The target is arsenate reductase from a member of the Piscirickettsiaceae, possibly a single domain of the full protein; enzymes of this kind reduce arsenate to arsenite. The binder is a nanobody. Every structure and every verdict here is a model's prediction, not a laboratory measurement, so whether any of these designs really binds is unknown.

Target sequence: MKHAIIYHNPRCSKSRQTRTLLEENGFEIEEVRYLDTPPTVEMMDTLCDLLGVAPTEIVRTGEAEFKALGLSLKDNATNRQAWLEILHQHPKLIQRPIVRIGDKAVIGRPPENVLSLF

Starting nanobody: EVQLVESGGGLVQPGGSLRLSCAASGRTFSLGSMAWFRQAPGQEREFVAGIFLKYDFLLYADSVRGRFTNSRDNSKNTLYLQMNSLRAEDTAVYYCAALGKGSIFTIKIYLSFGYWGQGTLVTVSS

The predicted pose of the binder on its target:
């Protein structure tokens, strides 16, 4: 049985659709409820590397918390460690779902992105 | 236990520049955050710019983003505010503040700060 890790928000339709697609393709799913158990800075760093992106590329700038905190992607643009810490402390800002299979990862937006990991 | 002294205020024309300094002394190793607030007559102190010292993470009020820049010297004992493209509405007394430990939520709230300088006046003539 193939193993997949999904960083999941059950209230997010893309996250649910992505999880369903993994189930339909026979994956054993390890579900991480990242809003309840925020990924560590080290884990976020690894996920960004596997995704091939800087942490700022997975920040949900449309989230009300982003504006309320007064954040801007233009400020601190090269400060990788600070952004990883912000995502750990404010997990609502993390783009979801993130799916990891082995040493590969994608964001399930659209959910069919996970097919590239099969 | 921490003393903060601002300097660098003055009179400047619209479009001009000033650099404010905040020299920190005393038990500065206990500080986690520093910020600039400003107060115009009849107004409450408003957040201008802040810094989390661990990673030098910078925050700016929308009204000053792109025009003002926070920075520190290597000793971490002096905070600078470079103010460019000054406008009449930037006229205020500017205060340096410090917090032993802060969050991204509390650094913008002047009531969260325990250490304050006496202020330095910036006047932008219109």
């Amino acid at each position: 049985m193939k193993h997949a890790i999904i960083y999941h928000n059950p209230r997010c339709s893309k996250s649910r659709q992505t999880r369903t697609l993994l189930e339909e393709n026979g994956f054993e799913i390890e579900e991480v409820r990242y809003l309840d158990t925020p990924p560590t800075v080290e884990m976020m760093d690894t996920l960004c590397d596997l995704l091939g992106v800087a942490p700022t590329e997975i920040v949900r700038t449309g989230e009300a918390e982003f504006k309320a905190l007064g954040l801007s992607l233009k400020d601190n643009a090269t400060n990788r460690q600070a952004w990883l810490e912000i995502l750990h402390q404010h997990p609502k800002l993390i783009q979801r779902p993130i799916v990891r299979i082995g040493d590969k990862a994608v964001i399930g937006r659209p959910p069919e992105n996970v097919l590239s990991l099969f | 236990e921490v003393q903060l002294v601002e300097s660098g205020g003055g009179l400047v024309q619209p479009g001009g520049s000033l650099r404010l300094s905040c020299a920190a002394s005393g038990r500065t190793f206990s500080l986690g955050s520093m910020a600039w607030f400003r107060q115009a007559p009849g107004q409450e102190r408003e957040f201008v710019a802040g810094i989390f010292l661990k990673y030098d993470f910078l925050l700016y009020a929308d009204s000053v983003r792109g025009r003002f820049t926070n920075s520190r010297d290597n000793s971490k004992n002096t905070l600078y505010l470079q103010m460019n493209s000054l406008r009449a509405e930037d006229t205020a007394v500017y205060y340096c503040a410090a917090l032993g430990k802060g969050s991204i939520f509390t650094i913008k709230i002047y009531l969260s700060f325990g250490y304050w300088g006496q202020g330095t006046l910036v006047t932008v003539s219109s």

Residues are numbered sequentially along each chain, not by an antibody scheme. The site on the target combines helix residues A68, L69 and Q81 to I86 with the loop from G70 to N79. Its character is mixed: L69, L71, A82, W83 and I86 offer greasy surface, N76 and N79 are polar, and D75 and E85 are acidic.

In the starting design, CDR2 of the binder supplies F57, which lies against L71, N76, A82, W83 and I86, and Y55, which covers Q81 and A82. The backbones of Y55 and L58 hydrogen-bond to N79 and N76. In CDR3, I104 rests on L69 and I86, F105 on L69, and the K108 side chain hydrogen-bonds to the backbone of A68 and L69. From the framework, R65 forms a salt bridge with D75, which Y60 also contacts. This design is the first baseline.

The first variant carries D56Y+L58F+L59D+I104K. In the baseline, D56 and L59 make only slight contacts, L58 bonds through its backbone to N76, and I104 sits on L69 and I86. Computed binding goes down sharply, and the model no longer places the binder with confidence, so the baseline stays. One likely factor is the charge K104 brings to a greasy spot, though the four edits cannot be separated.

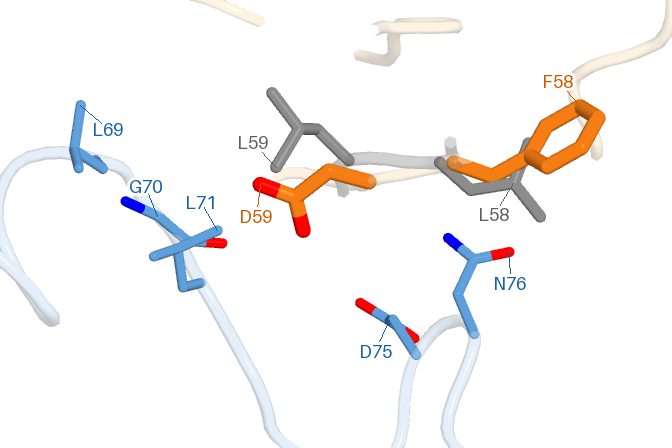
L58F and L59D near target residues L69, G70, L71, D75 and N76, with the old side chains gray, the new ones orange and the target's residues blue. Each close-up shows one of several predicted models, with close polar atoms joined by dashes; the description keeps to bonds found in a majority of the models.

The next variant is F52W+K108R+I109Q. F52 and I109 have no steady contact with the target, while K108 bonds to the backbone of A68 and L69. This variant is predicted to bind better and becomes the baseline. W52 now reaches E85 and I86, R108 lies against L69 without the lysine's hydrogen bonds, and Q109 still touches nothing. The broad aromatic surface of W52 may help, but the edits were not tested apart.

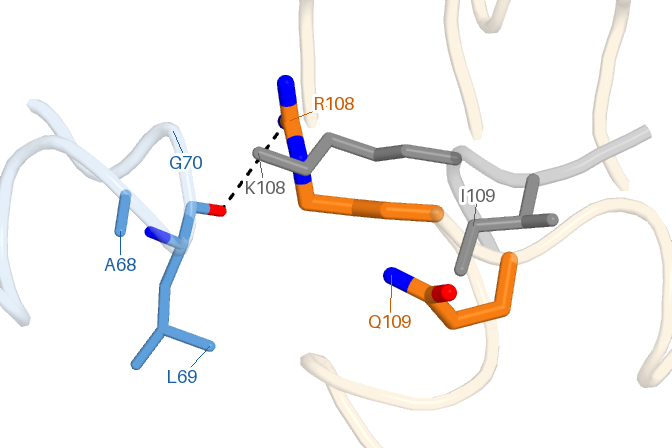
K108R and I109Q beside target residues A68, L69 and G70.

D56S+F57L+L58P+R108N follows. In the new baseline F57 also contacts N79, L58 keeps its backbone bond to N76, and R108 covers L69. The variant is predicted to bind far worse, with no reliable placement, and is dropped. Proline restricts the backbone, which may matter at position 58, where the contact is made by the backbone itself; the other three edits may share the blame.

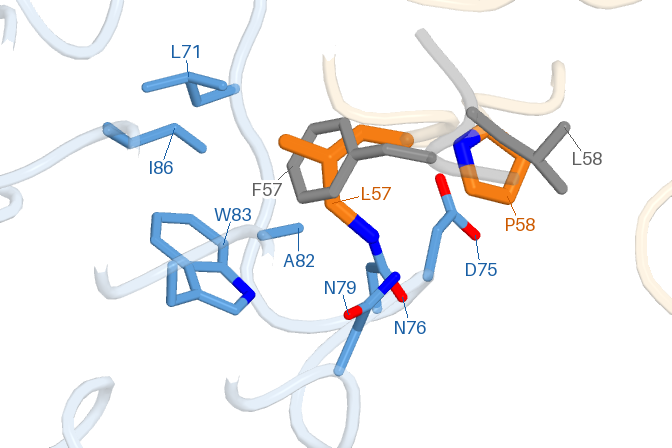
F57L and L58P near target residues L71, D75, N76, N79, A82, W83 and I86.

Now F57H+L59N+R108I. These edits replace the central phenylalanine, a leucine lightly touching L69, G70 and L71, and the arginine on L69. Computed binding falls a long way, the pose is again uncertain, and the baseline is unchanged. Histidine is more polar than phenylalanine and may suit the greasy patch around W83 and I86 less well, though this combination cannot prove it.

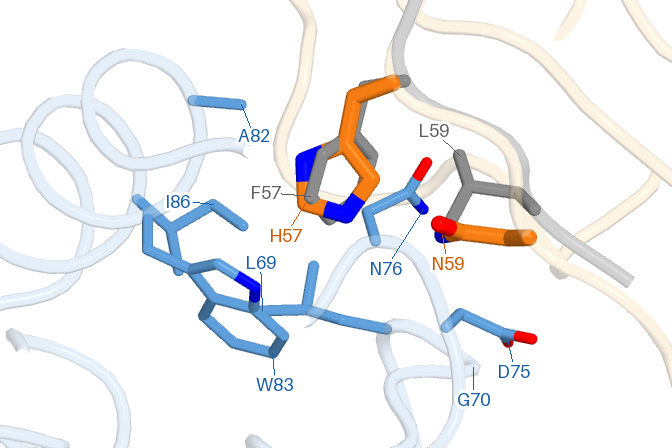
F57H and L59N near target residues L69, G70, D75, N76, A82, W83 and I86.

Y55S+L59I+R108L comes next. Y55 in the baseline bonds through its backbone to N79 and spreads its ring over Q81, A82 and E85. This variant is predicted to bind worse, and the baseline holds. S55 keeps the backbone bond but reaches only A82; I59 gains contact with G70, and L108 stays on L69. The small serine probably gives up useful surface.

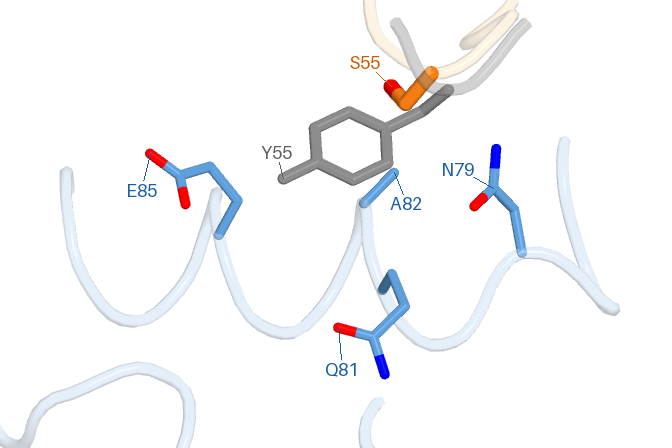
Y55S beside target residues N79, Q81, A82 and E85.

The following variant, Y55R+F57H+I104F, alters three contact residues at once: Y55, F57, and I104, which now touches L69, L71 and I86. Computed binding drops steeply and the placement is lost, so nothing is carried forward. Replacing a ring with a charged chain at 55 and a greasy ring with a more polar one at 57 could both hurt; the variant does not say which matters more.

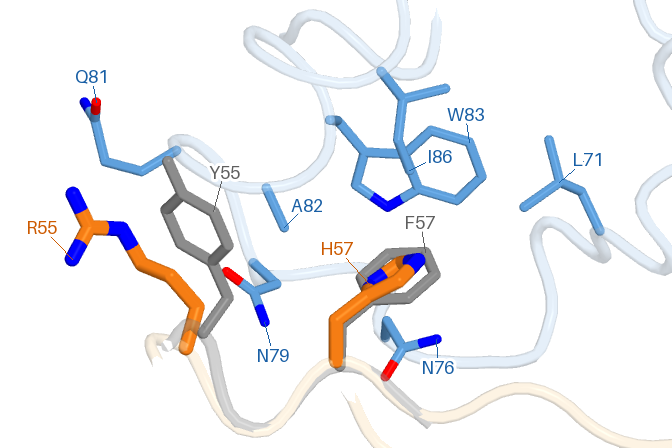
Y55R and F57H, with the variant laid onto the earlier design's pose, near target residues L71, N76, N79, Q81, A82, W83 and I86.

F105E is a single edit. F105 lies against L69 and has no other contact. With glutamate there, the design is predicted to bind better, and it becomes the baseline. E105 still touches L69 and adds both contact and a hydrogen bond with H90. An acidic, polar side chain is a natural partner for histidine, which plausibly explains the gain.

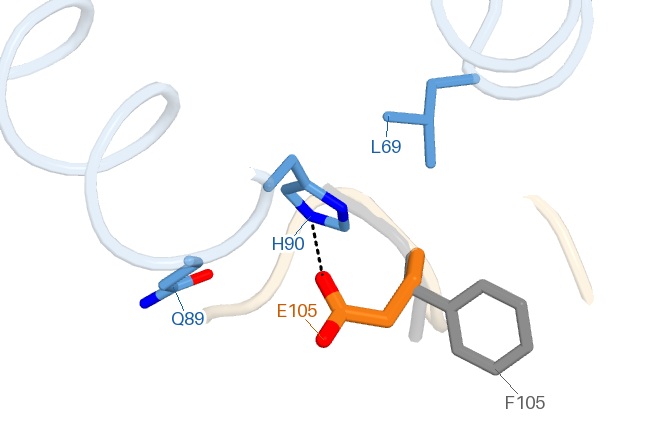
F105E beside target residues L69, Q89 and H90.

I107T, also alone, changes a CDR3 residue that has no steady target contact. Computed binding goes down by a large margin, and the baseline stays. T107 touches nothing either; the one recorded loss is I104's contact with L71. That seems too little to explain so large a fall. I107 may support the loop from within, but the contacts cannot show it.

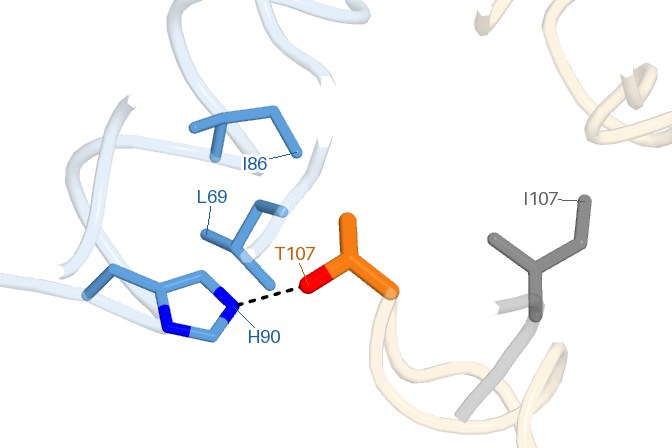
I107T near target residues L69, I86 and H90, with the old binder laid onto the new pose.

F57W+L59M+I104S+E105I is next, touching the central ring, its lightly placed neighbor and two CDR3 contacts. It is predicted to bind far worse and is set aside. W57 keeps every contact F57 had, and M59 still grazes L69 and G70. S104, however, reaches nothing, I105 trades L69 and H90 for I86, and Y60 loses D75. Serine is probably too short to replace isoleucine, though the loss of the bond to H90 may count as well.

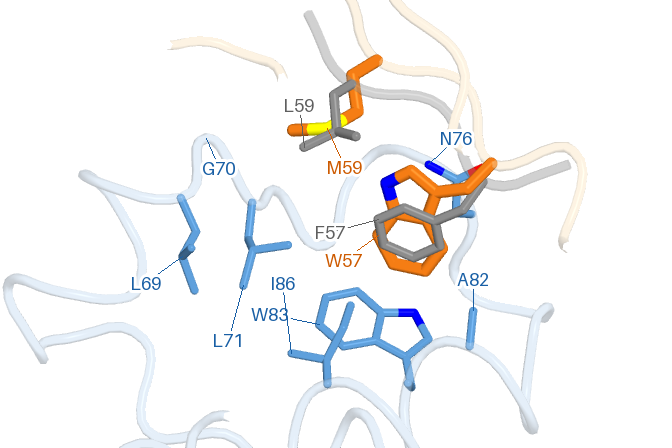
F57W and L59M near target residues L69, G70, L71, N76, A82, W83 and I86.

In F57G+E105L+R108I, the edited residues are the ring at the center, the glutamate bonded to H90, and R108, which now lies on L69 and G70. Computed binding again falls far, leaving the baseline in place. G57 keeps only faint contact with N76, N79 and A82, L105 and I108 touch L69 alone, and I104 loses L69 and L71. Glycine has no side chain to fill the space of a phenylalanine, a likely part of the loss.

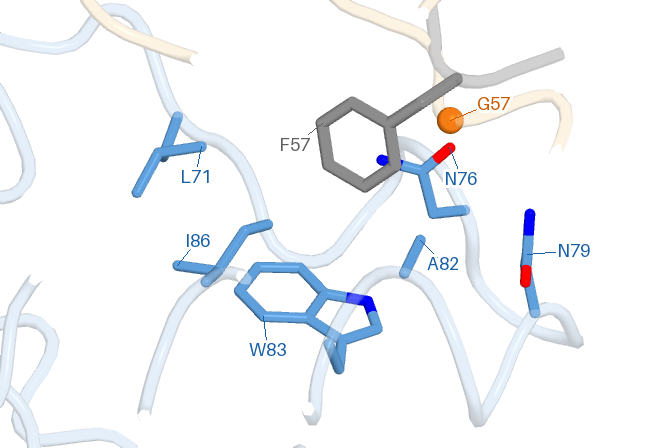
F57G near target residues L71, N76, N79, A82, W83 and I86.

Y55D tests position 55 by itself, replacing the ring over Q81, A82 and E85. The variant is predicted to bind far worse, and the baseline remains. D55 retains the backbone bond to N79 but none of the side-chain contacts, while W52 loses E85 and I104 loses L71. Aspartate is small, and its negative charge is a poor match for nearby E85.

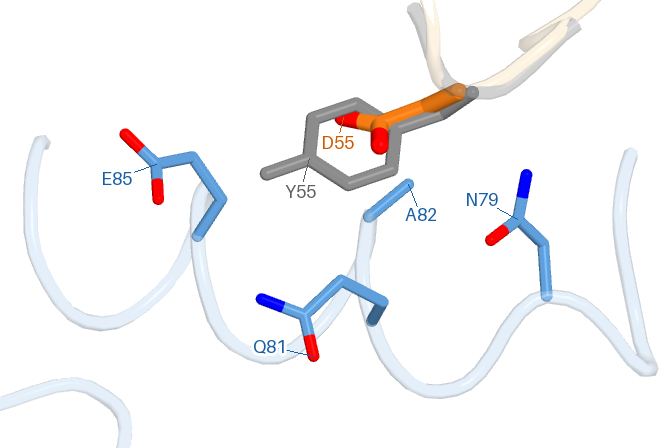
Y55D beside target residues N79, Q81, A82 and E85.

F57M swaps the central ring for a flexible, greasy chain. Computed binding goes down, though less than in the steepest falls, and the edit is not kept. M57 still meets N76, A82, W83 and I86 but loses L71 and N79, and W52 loses I86. Greasiness alone appears insufficient; the aromatic ring seems to fit better.

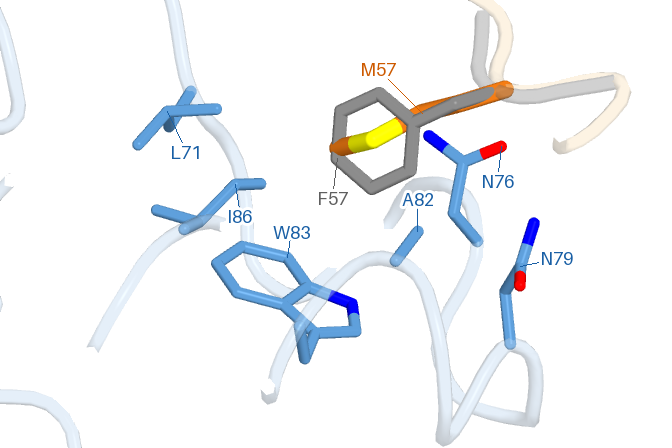
F57M near target residues L71, N76, N79, A82, W83 and I86.

F57E puts a negative charge at that same position, again as the only edit. The prediction is far worse binding, with no dependable pose, and the baseline stands. A charged side chain would be costly to bury against L71, W83 and I86, which is the probable reason.

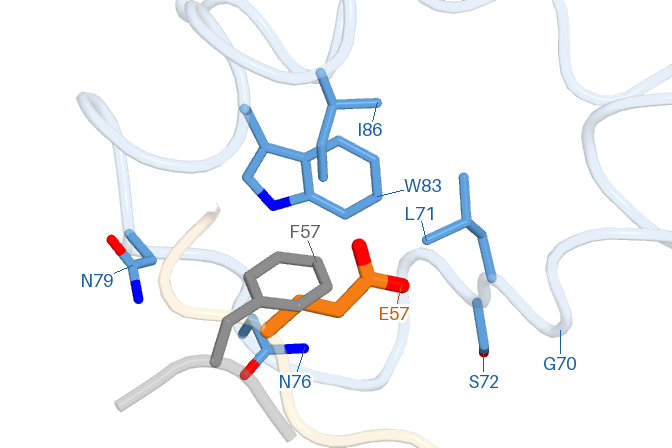
F57E, with the variant laid onto the earlier design's pose, near target residues G70, L71, S72, N76, N79, W83 and I86.

R108K exchanges one positive side chain for another where R108 covers L69 and G70. Computed binding is essentially unchanged, so the baseline keeps its arginine. K108 touches G70 but not L69; that contact is evidently worth little in the prediction.

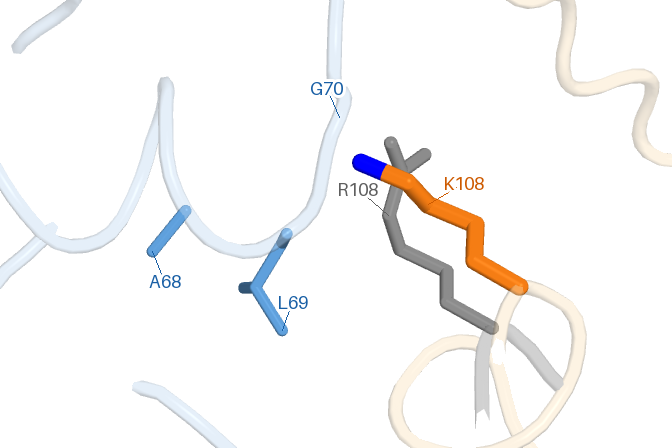
R108K beside target residues A68, L69 and G70.

Y55M+F57Y+L58Y+R108S edits three CDR2 positions and one in CDR3. The variant is predicted to bind far worse and is rejected. Yet M55 keeps all the contacts of Y55, Y58 keeps the backbone bond to N76, and Y57 loses only N79 and W83; S108 touches nothing. The added hydroxyl of Y57 may sit poorly in greasy surroundings, but the contacts do not fully explain the fall.

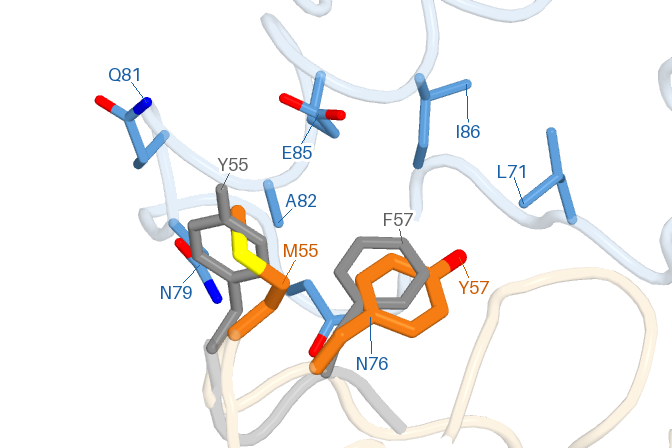
Y55M and F57Y near target residues L71, N76, N79, Q81, A82, E85 and I86.

R108S then appears alone, removing the long side chain from L69 and G70. Computed binding holds level, and the baseline is retained. S108 has no steady contact, so this position seems to contribute little, and R108S by itself does not account for the previous variant's fall.

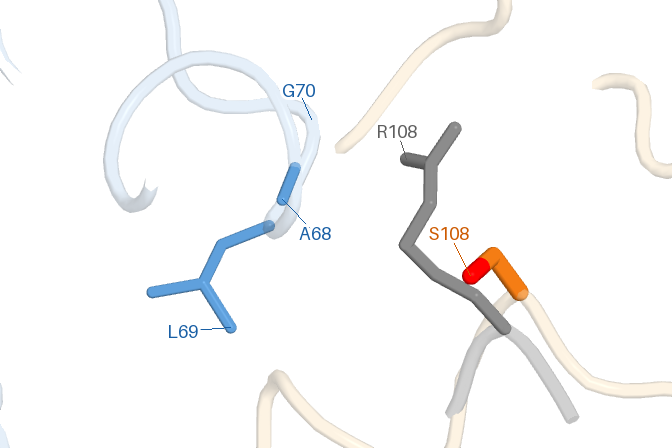
R108S beside target residues A68, L69 and G70.

D56V+L59V+E105V places valine at two lightly touching positions and at the glutamate bonded to H90. This variant is predicted to bind worse, and the baseline stays. V56 and V59 still make slight contacts, but V105 only grazes L69 and H90. Valine cannot form the side-chain hydrogen bond that glutamate made, a plausible cause.

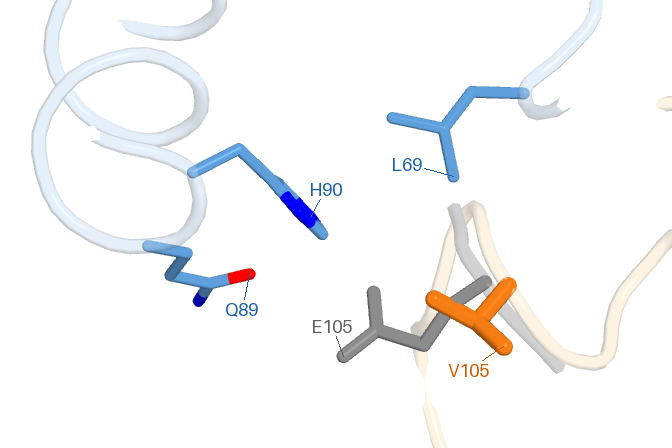
E105V beside target residues L69, Q89 and H90.

D56G+L58V+K101G+F113Y combines two CDR2 edits with two CDR3 edits at positions lacking steady target contact. It is predicted to bind better and becomes the baseline. G56 still touches N76 and N79 lightly, V58 keeps the backbone bond to N76, and G101 and Y113 contact nothing. The contacts therefore do not explain the gain, and no single edit can claim it.

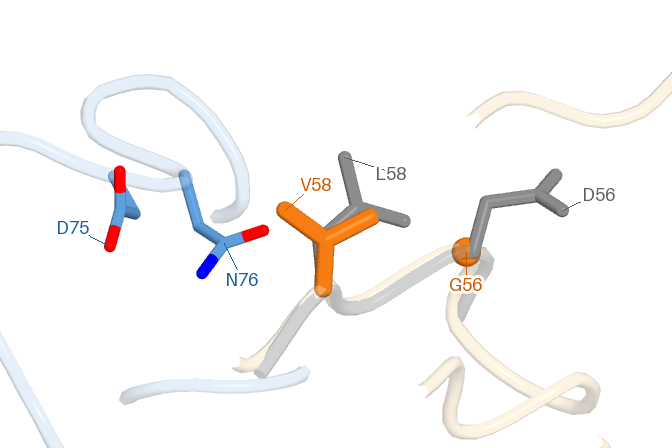
D56G and L58V beside target residues D75 and N76.

This last variant is the best design overall, predicted to bind far better than the starting nanobody. It carries F52W, D56G, L58V, K101G, F105E, K108R, I109Q and F113Y.

Final nanobody: EVQLVESGGGLVQPGGSLRLSCAASGRTFSLGSMAWFRQAPGQEREFVAGIWLKYGFVLYADSVRGRFTNSRDNSKNTLYLQMNSLRAEDTAVYYCAALGGGSIETIRQYLSYGYWGQGTLVTVSS

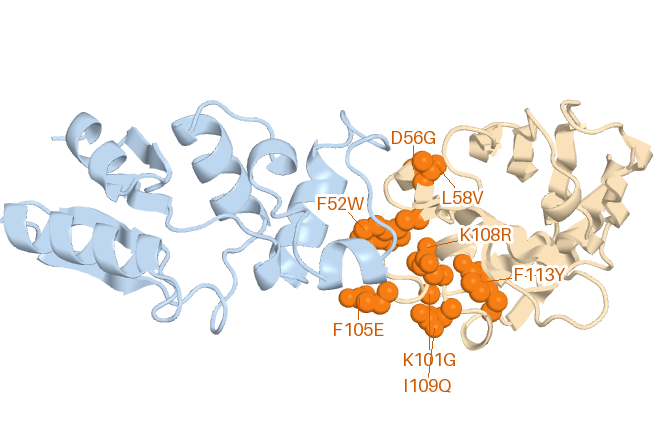
The whole final complex, with the target pale blue, the binder pale orange and the side chains that differ from the start shown as orange spheres.

What the predictions favor is a binder that covers the greasy patch with an aromatic ring and meets the polar rim with matched partners. Position 57 is central: phenylalanine serves best there, since methionine and glutamate each lose when tested alone, and leucine, histidine, glycine, tryptophan and tyrosine appear only in losing combinations. Position 55 wants tyrosine across Q81, A82 and E85; aspartate fails alone, and serine, arginine and methionine fail in company.

In CDR3, glutamate at 105 suits H90, and replacing it with greasy residues accompanies losses each time. Isoleucine at 104 looks well matched to L69, L71 and I86, although its replacements were never tested alone. I107 should also stay, despite touching nothing on the target. Position 108 is forgiving, as arginine, lysine and serine perform alike. Tryptophan at 52 is promising but not isolated, and position 58 works through its backbone, accepting leucine or valine, with proline a risk. R65 and Y60, never edited, meet D75 and are reasonable to keep. Above all, avoid charge or lost bulk at 57 and a small acidic residue at 55.